# Mutating a nanobody against ribosomal protein bS6

The starting design is a nanobody modelled against a helix and neighbouring strands of small ribosomal subunit protein bS6 from an Opitutae bacterium. All structures and binding effects here are predictions, not experimental findings.

Target: MSKRNYKATMVLDPRGNEGGSDEFISQMSDVIRSVDGEVKKVENLGPQDFARKSSSNLSNGVYFQFDIEADPMLPSRLLEKLSLEKKLDRIVVERL

Starting nanobody: EVQLVESGGGLVQAGGSLRLSCVASGIISDKDVMAWYRQPPGNERDWVATIASKNILYADSVKGRFTVSRDNAKNTLYLQMNSLEPEDTATYYCWDHKNKIWGQGTLVTVSS

Predicted starting complex, target first:
């Protein structure tokens, strides 16, 4: 399968974050690599405060973006690995 | 042993809608990672959407137009496709990540 470019946006719950942003970046980069993703770039977008948009109540969090090069199976592999990660409040994956 | 059967494909005009179904022979649950892929004629199979628990991921090309859902009581994964474009023409496949199996596919043709 040909490689694709992805952008993964991860939202970290600040209440459970004991190791800070650098540790989270290192941990998530290792996870991405473990599912055959190549991390091309990481950006720490910092804290974001969402205005409430729905009854589901969007949470505040620290936002990170990872640029990833991988085959088309990446989103499924990544979601499986991260489904148990309690520090991770939300993930969005986009294929560029 | 576990099998996936897609249905709901067909011919539709651009701007139209279709709902695809993927029926699993085994029990599926919220935590199972399932996905939709599509293979346009003459091209590689490519990712459309993935669902697990509370997370649903979409490829940018379908975001806002396609919706994944599942009905665990019926062991069925759905793909609601709205605002279809000719570029959505493909064979659509269901994927069960735990069991590493593909369905046989259902053809969607979107005419201009």
């Amino acid at each position: 399968m040909s490689k694709r470019n992805y952008k993964a946006t991860m939202v970290l719950d600040p209440r459970g974050n004991e190791g800070g942003s650098d540790e989270f970046i290192s941990q998530m980069s290792d996870v991405i690599r473990s599912v055959d993703g190549e991390v091309k770039k990481v950006e720490n977008l910092g804290p974001q405060d969402f205005a409430r948009k729905s009854s589901s109540n969007l949470s505040n969090g620290v936002y990170f973006q990872f640029d990833i090069e991988a085959d088309p199976m990446l989103p499924s592999r990544l979601l499986e690995k991260l489904s148990l990660e309690k520090k991770l409040d939300r993930i969005v994956v986009e294929r560029l | 042993e576990v099998q996936l059967v897609e249905s709901g494909g067909g011919l539709v005009q651009a701007g139209g809608s279709l709902r695809l179904s993927c029926v699993a022979s085994g029990i599926i649950s919220d935590k199972d990672v399932m996905a939709w892929y599509r293979q346009p004629p003459g091209n590689e199979r490519d990712w459309v959407a993935t669902i697990a628990s509370k997370n649903i991921l979409y490829a940018d090309s379908v975001k806002g137009r396609f919706t994944v859902s599942r009905d665990n009581a019926k062991n069925t994964l759905y793909l609601q496709m709205n605002s279809l474009e000719p570029e959505d023409t493909a064979t659509y496949y269901c994927w069960d990540h735990k069991n590493k199996i593909w369905g046989q596919g259902t053809l969607v043709t979107v005419s201009s």

Numbering runs sequentially along each chain, without an antibody scheme. The binder's CDR loops meet the target's helix from Met73 to Glu80, while its framework residue Asp46 forms salt bridges with target Arg4 and Arg95. Each step mutates the working design, the best so far, and is judged against it.

## Tyr58Arg

Binder Tyr58, in CDR2, only grazes target Val93. Would arginine hurt the binder's grip?

No, the predicted grip improves, and Tyr58Arg enters the working design. Arg58 makes no lasting target contact, so the contacts leave the gain unexplained.

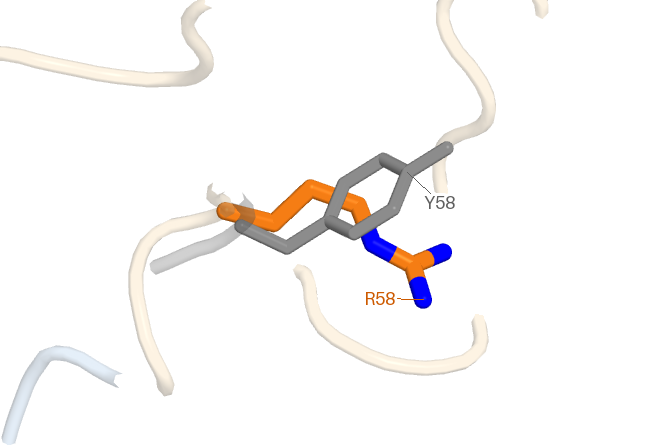
Tyr58Arg, with the old side chain gray and the new one orange; target residues, blue in these close-ups, are too distant to appear. Here and below, any dashes link polar atoms that lie close in one sampled model; some don't hold up in repeat predictions, and the text doesn't count them.

## Val33Leu/Leu57Ala/His97Asn

Binder Val33 (CDR1) touches target Ser76 and Glu80, and Leu57 (CDR2) covers target Pro75, Leu79 and Val93. His97 (CDR3) meets target Ser76 and Arg77 and hydrogen-bonds to Glu80. Do these mutations destabilize the association?

Yes, the modelled association is far less stable. Leu33 adds target Leu79, but Ala57 keeps only Val93 and Asn97 only the Glu80 bond. Shorter side chains probably sacrifice packing, though no mutation is isolated.

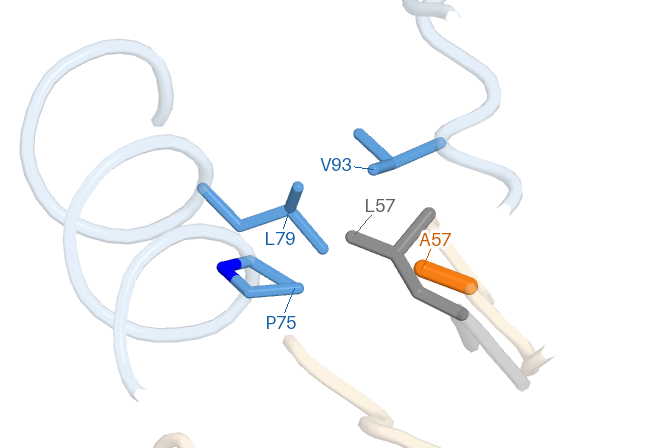
Leu57Ala beside target Pro75, Leu79 and Val93.

## Trp95Lys

Binder Trp95, in CDR3, rests against target Met73. Should a lysine variant bind worse?

Yes, far worse by prediction, with no reliable pose. A flexible, charged chain is probably a poor substitute for a broad ring against hydrophobic methionine.

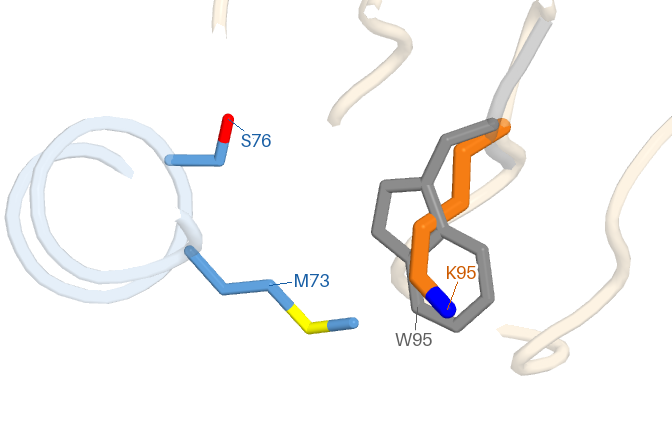
Trp95Lys with target Met73 and Ser76.

## Ala52Leu

Binder Ala52, in CDR2, touches target Leu79. Would leucine disrupt binding?

No, it enhances predicted binding and is kept. Leu52 reaches target Leu88 as well as Leu79, plausibly burying more hydrophobic surface.

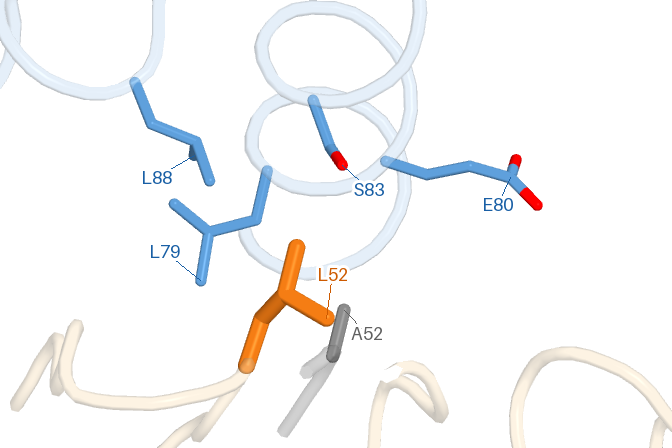
Ala52Leu among target Leu79, Glu80, Ser83 and Leu88.

## Leu52Phe/Leu57Trp/Arg58Met

Binder Leu52 contacts target Leu79 and Leu88, while Leu57 lies against target Pro75, Leu79, Ile91 and Glu94. Binder Arg58 skims target residues Glu94 to Leu96. Is this variant a stronger or weaker candidate?

Much weaker, it seems, as no convincing complex is predicted. The new rings may crowd each other around target Leu79, but the mutations' effects cannot be separated.

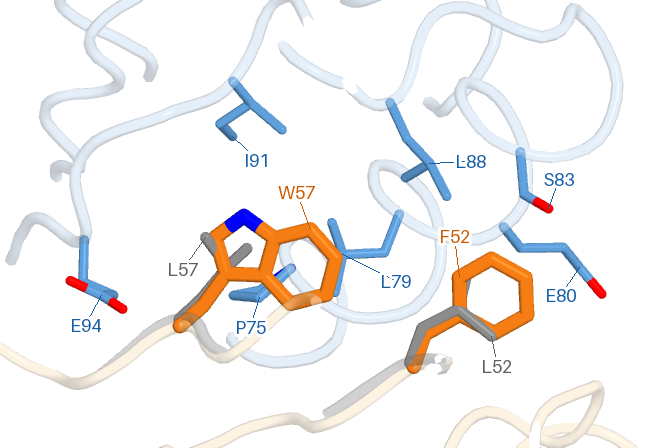
Leu57Trp and Leu52Phe overlaid on the earlier pose, near target Leu79, Leu88 and Ile91.

## His97Gln

Binder His97 lies against target Ser76, Arg77 and Glu80, hydrogen-bonding to the last. Is glutamine likely to strengthen binding?

No, predicted binding drops sharply and the pose becomes uncertain. Glutamine can also donate a hydrogen bond, so the original contacts offer no clear explanation.

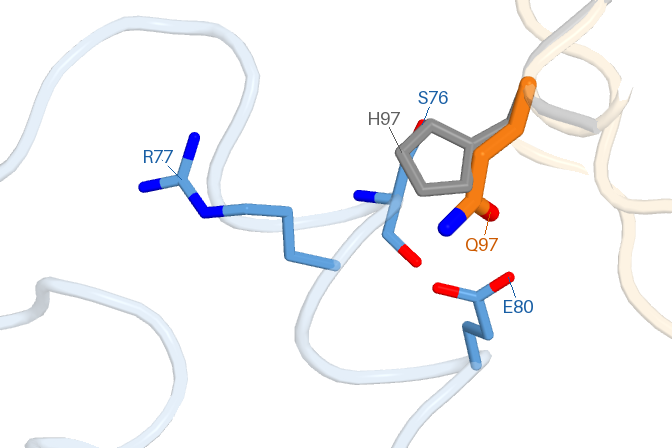
His97Gln overlaid on the earlier pose, with target Ser76, Arg77 and Glu80.

## Leu52Ile

Binder Leu52 bridges target Leu79 and Leu88. Would its isomer hurt the grip?

Yes, modelled binding weakens. Ile52 keeps target Leu79 but loses Leu88, suggesting that branching nearer the backbone shortens its useful reach in this pose.

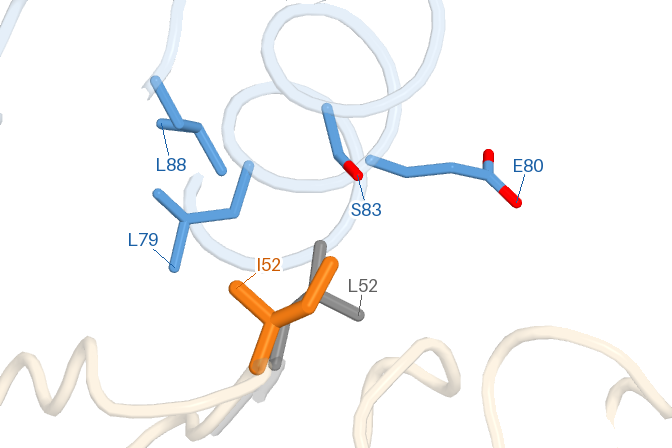
Leu52Ile near target Leu79, Ser83 and Leu88.

## Leu52Tyr/Leu57His/His97Asp

Binder Leu52 and Leu57 share target Leu79, and His97 bonds to target Glu80. Do these mutations make the association less stable?

Yes, predicted stability falls, and the binder docks differently. Tyr52 now meets target Arg15, His57 hydrogen-bonds to target Ser21 and the Pro14 backbone, and Asp97 is almost out of contact. Lost hydrophobic packing and repulsion from target Glu80 could both disfavor the original site.

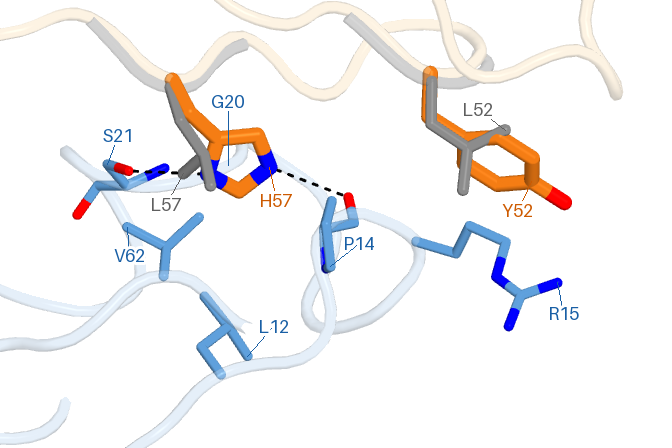
Leu57His and Leu52Tyr, with the old binder overlaid on the variant's pose, near target Pro14, Arg15 and Ser21.

## Ala35Met/Thr50His/Asn55Ser

Binder Ala35 (CDR1) brushes target Ser76. In CDR2, Thr50 contacts target Pro75 and Leu79, and Asn55 skims target Leu79, Leu88 and Ile91. Should this variant bind worse?

Yes, it is expected to bind far worse, and finds no dependable pose. Methionine and histidine may be too bulky so near the helix, though neither is tested alone here.

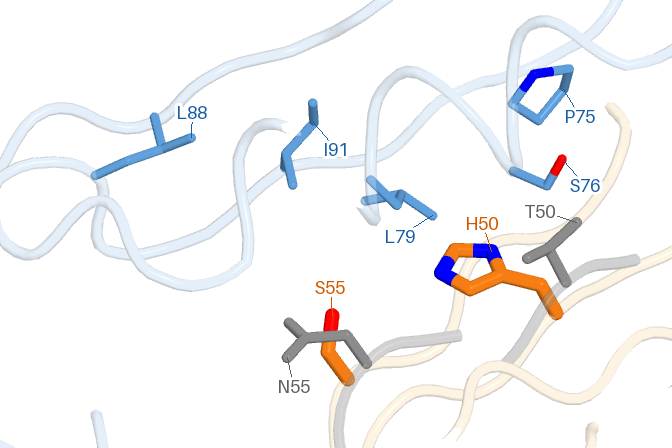
Thr50His and Asn55Ser with target Pro75, Ser76, Leu79, Leu88 and Ile91.

## Val33Ile/Leu52Phe/Arg58Asn

Binder Val33 touches target Ser76 and Glu80, Leu52 touches target Leu79 and Leu88, and Arg58 grazes the target's end. Would these mutations disrupt binding?

Yes, computed binding declines. Ile33 gains target Leu79, Phe52 trades it for Ser83, and Asn58 has no stable partner. The rearranged packing may fit less well, but the cause is unresolved.

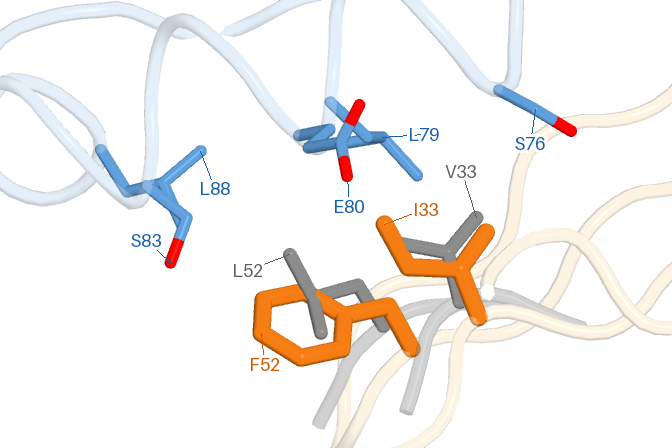
Leu52Phe and Val33Ile with target Ser76, Leu79, Glu80, Ser83 and Leu88.

## Ile56Leu/Ala59Gly/His97Gln

In the binder's CDR2, Ile56 has no lasting target contact and Ala59 brushes target Leu96. His97 still meets target Ser76, Arg77 and Glu80. Is this a stronger or weaker candidate?

Stronger, the model suggests, and all three mutations are carried forward. Leu56 lies against target Asp89 and forms a backbone hydrogen bond with Ile91, Gly59 grazes target Val93, and Gln97 preserves histidine's contacts. Binder Tyr37 gains a hydrogen bond to target Ser76, while Leu52 leaves target Leu88 and now rests on Ser83.

Since His97Gln alone fared badly, its effect depends on its companions. They may settle CDR2 against the target's strand, though neither can be credited individually.

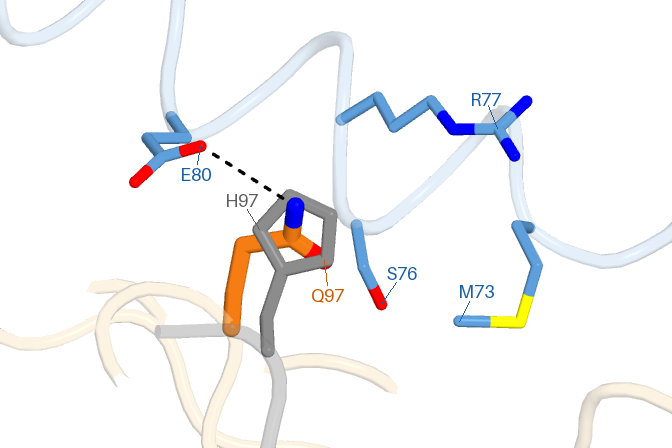
His97Gln with target Met73, Ser76, Arg77 and Glu80.

## Leu52Val

Binder Leu52 now touches target Ser83. Is valine likely to strengthen binding?

No, it is predicted to be about neutral, so leucine stays. Val52 also touches target Ser83; with Leu88 out of contact, extra reach may no longer matter.

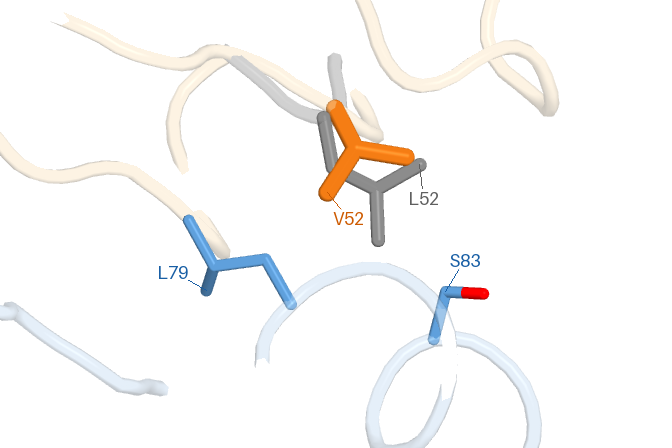
Leu52Val beside target Leu79 and Ser83.

## Thr50Tyr

Binder Thr50 now hydrogen-bonds to target Ser76 and lies against Leu79. Would tyrosine hurt the grip?

Yes, predicted binding weakens greatly, with no credible pose. The ring probably cannot fit where threonine tucks against the helix.

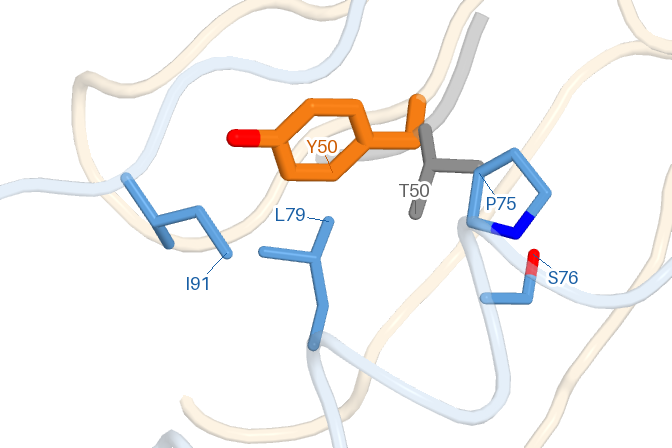
Thr50Tyr with target Pro75, Ser76, Leu79 and Ile91.

## Leu56Val/Leu57Tyr/Lys98Tyr

Binder Leu56 holds target Asp89 and the Ile91 backbone, Leu57 contacts target Leu79 and Ile91, and Lys98 (CDR3) skims target Glu80. Do these mutations destabilize the association?

Yes, severely in the model, which cannot place the binder reliably. Disturbed CDR2 packing or a lost positive charge near target Glu80 could contribute.

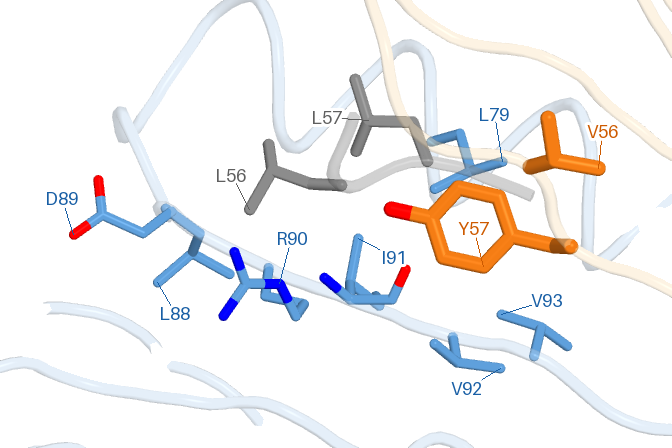
Leu57Tyr and Leu56Val overlaid on the earlier pose, near target Leu79, Asp89 and Ile91.

## Ala35His

Binder Ala35 lies just within reach of target Ser76. Should a histidine variant bind worse?

Yes, far worse in prediction, without a settled pose. As with methionine earlier, space is probably lacking: a light contact need not mean room to grow.

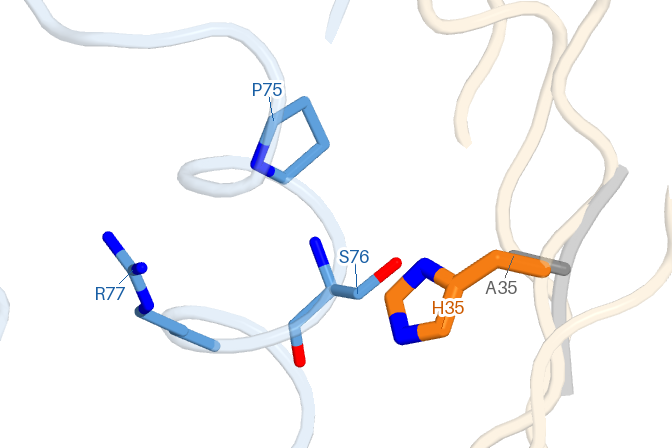
Ala35His overlaid on the earlier pose, beside target Pro75, Ser76 and Arg77.

## Thr50Pro

Binder Thr50 contacts target Leu79 and hydrogen-bonds to Ser76. Would proline disrupt binding?

Yes, predicted binding suffers, though less than with tyrosine. Pro50 keeps target Leu79 but loses Ser76. It probably fits the space, but lacks a hydroxyl and may strain the backbone.

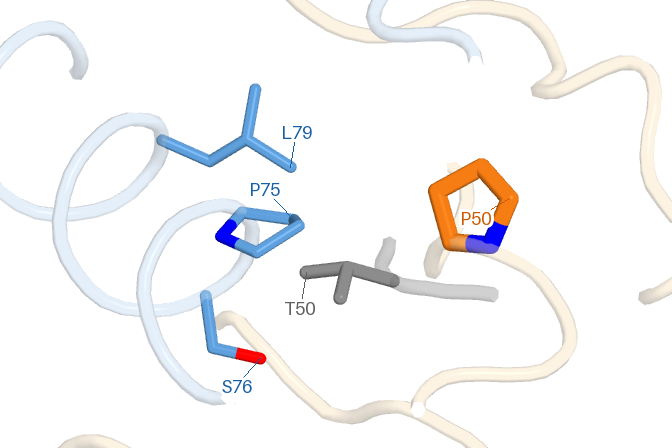
Thr50Pro with target Pro75, Ser76 and Leu79.

## Gln97Trp

Binder Gln97 touches target Ser76 and Arg77 and hydrogen-bonds to Glu80. Is tryptophan a stronger or weaker candidate?

Much weaker, the prediction indicates. Trp97 adds target Met73 but loses Glu80, and binder Val33 loses target Ser76. Extra bulk apparently cannot make up for the polar contact.

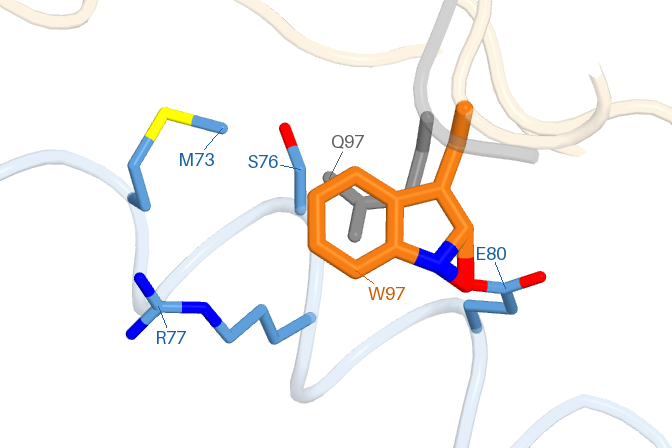
Gln97Trp with target Met73, Ser76, Arg77 and Glu80.

## What this target wants

The best design carries Ala52Leu/Ile56Leu/Tyr58Arg/Ala59Gly/His97Gln. It is predicted to bind far better than the start, with a confidently modelled interface.

Final nanobody: EVQLVESGGGLVQAGGSLRLSCVASGIISDKDVMAWYRQPPGNERDWVATILSKNLLRGDSVKGRFTVSRDNAKNTLYLQMNSLEPEDTATYYCWDQKNKIWGQGTLVTVSS

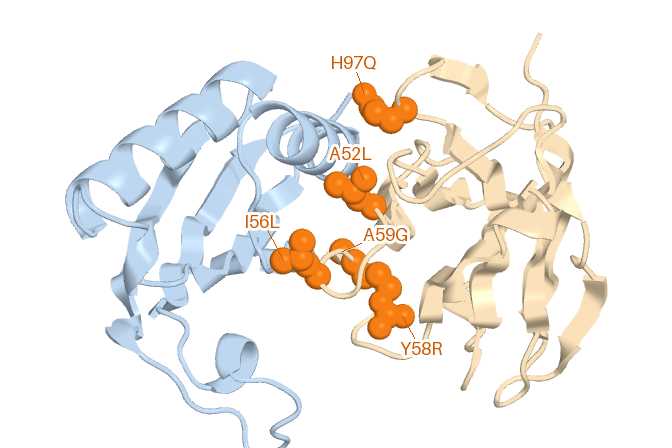
The final complex, with the target pale blue, the binder pale orange and side chains differing from the start as orange spheres.

On the target's helix, the predictions favor binder Trp95 against Met73, a small hydroxyl-bearing residue at binder position 50 against Ser76, and a hydrogen-bond donor at binder position 97 for Glu80. Glutamine serves there only alongside the mutations at 56 and 59.

In CDR2 they favor moderate aliphatic side chains: leucine or valine at 52, Leu57 between target Leu79 and Ile91, and Leu56 along the strand. Binder Arg58 helps for unclear reasons. The framework contacts of Tyr37, Trp47 and Asp46 appear in the final model but were never tested by mutation.

The predictions argue against bulk at binder positions 35 and 50, lysine at 95 and tryptophan at 97. Rings at 52 or 57 also look unfavorable, though they were tried only in combinations.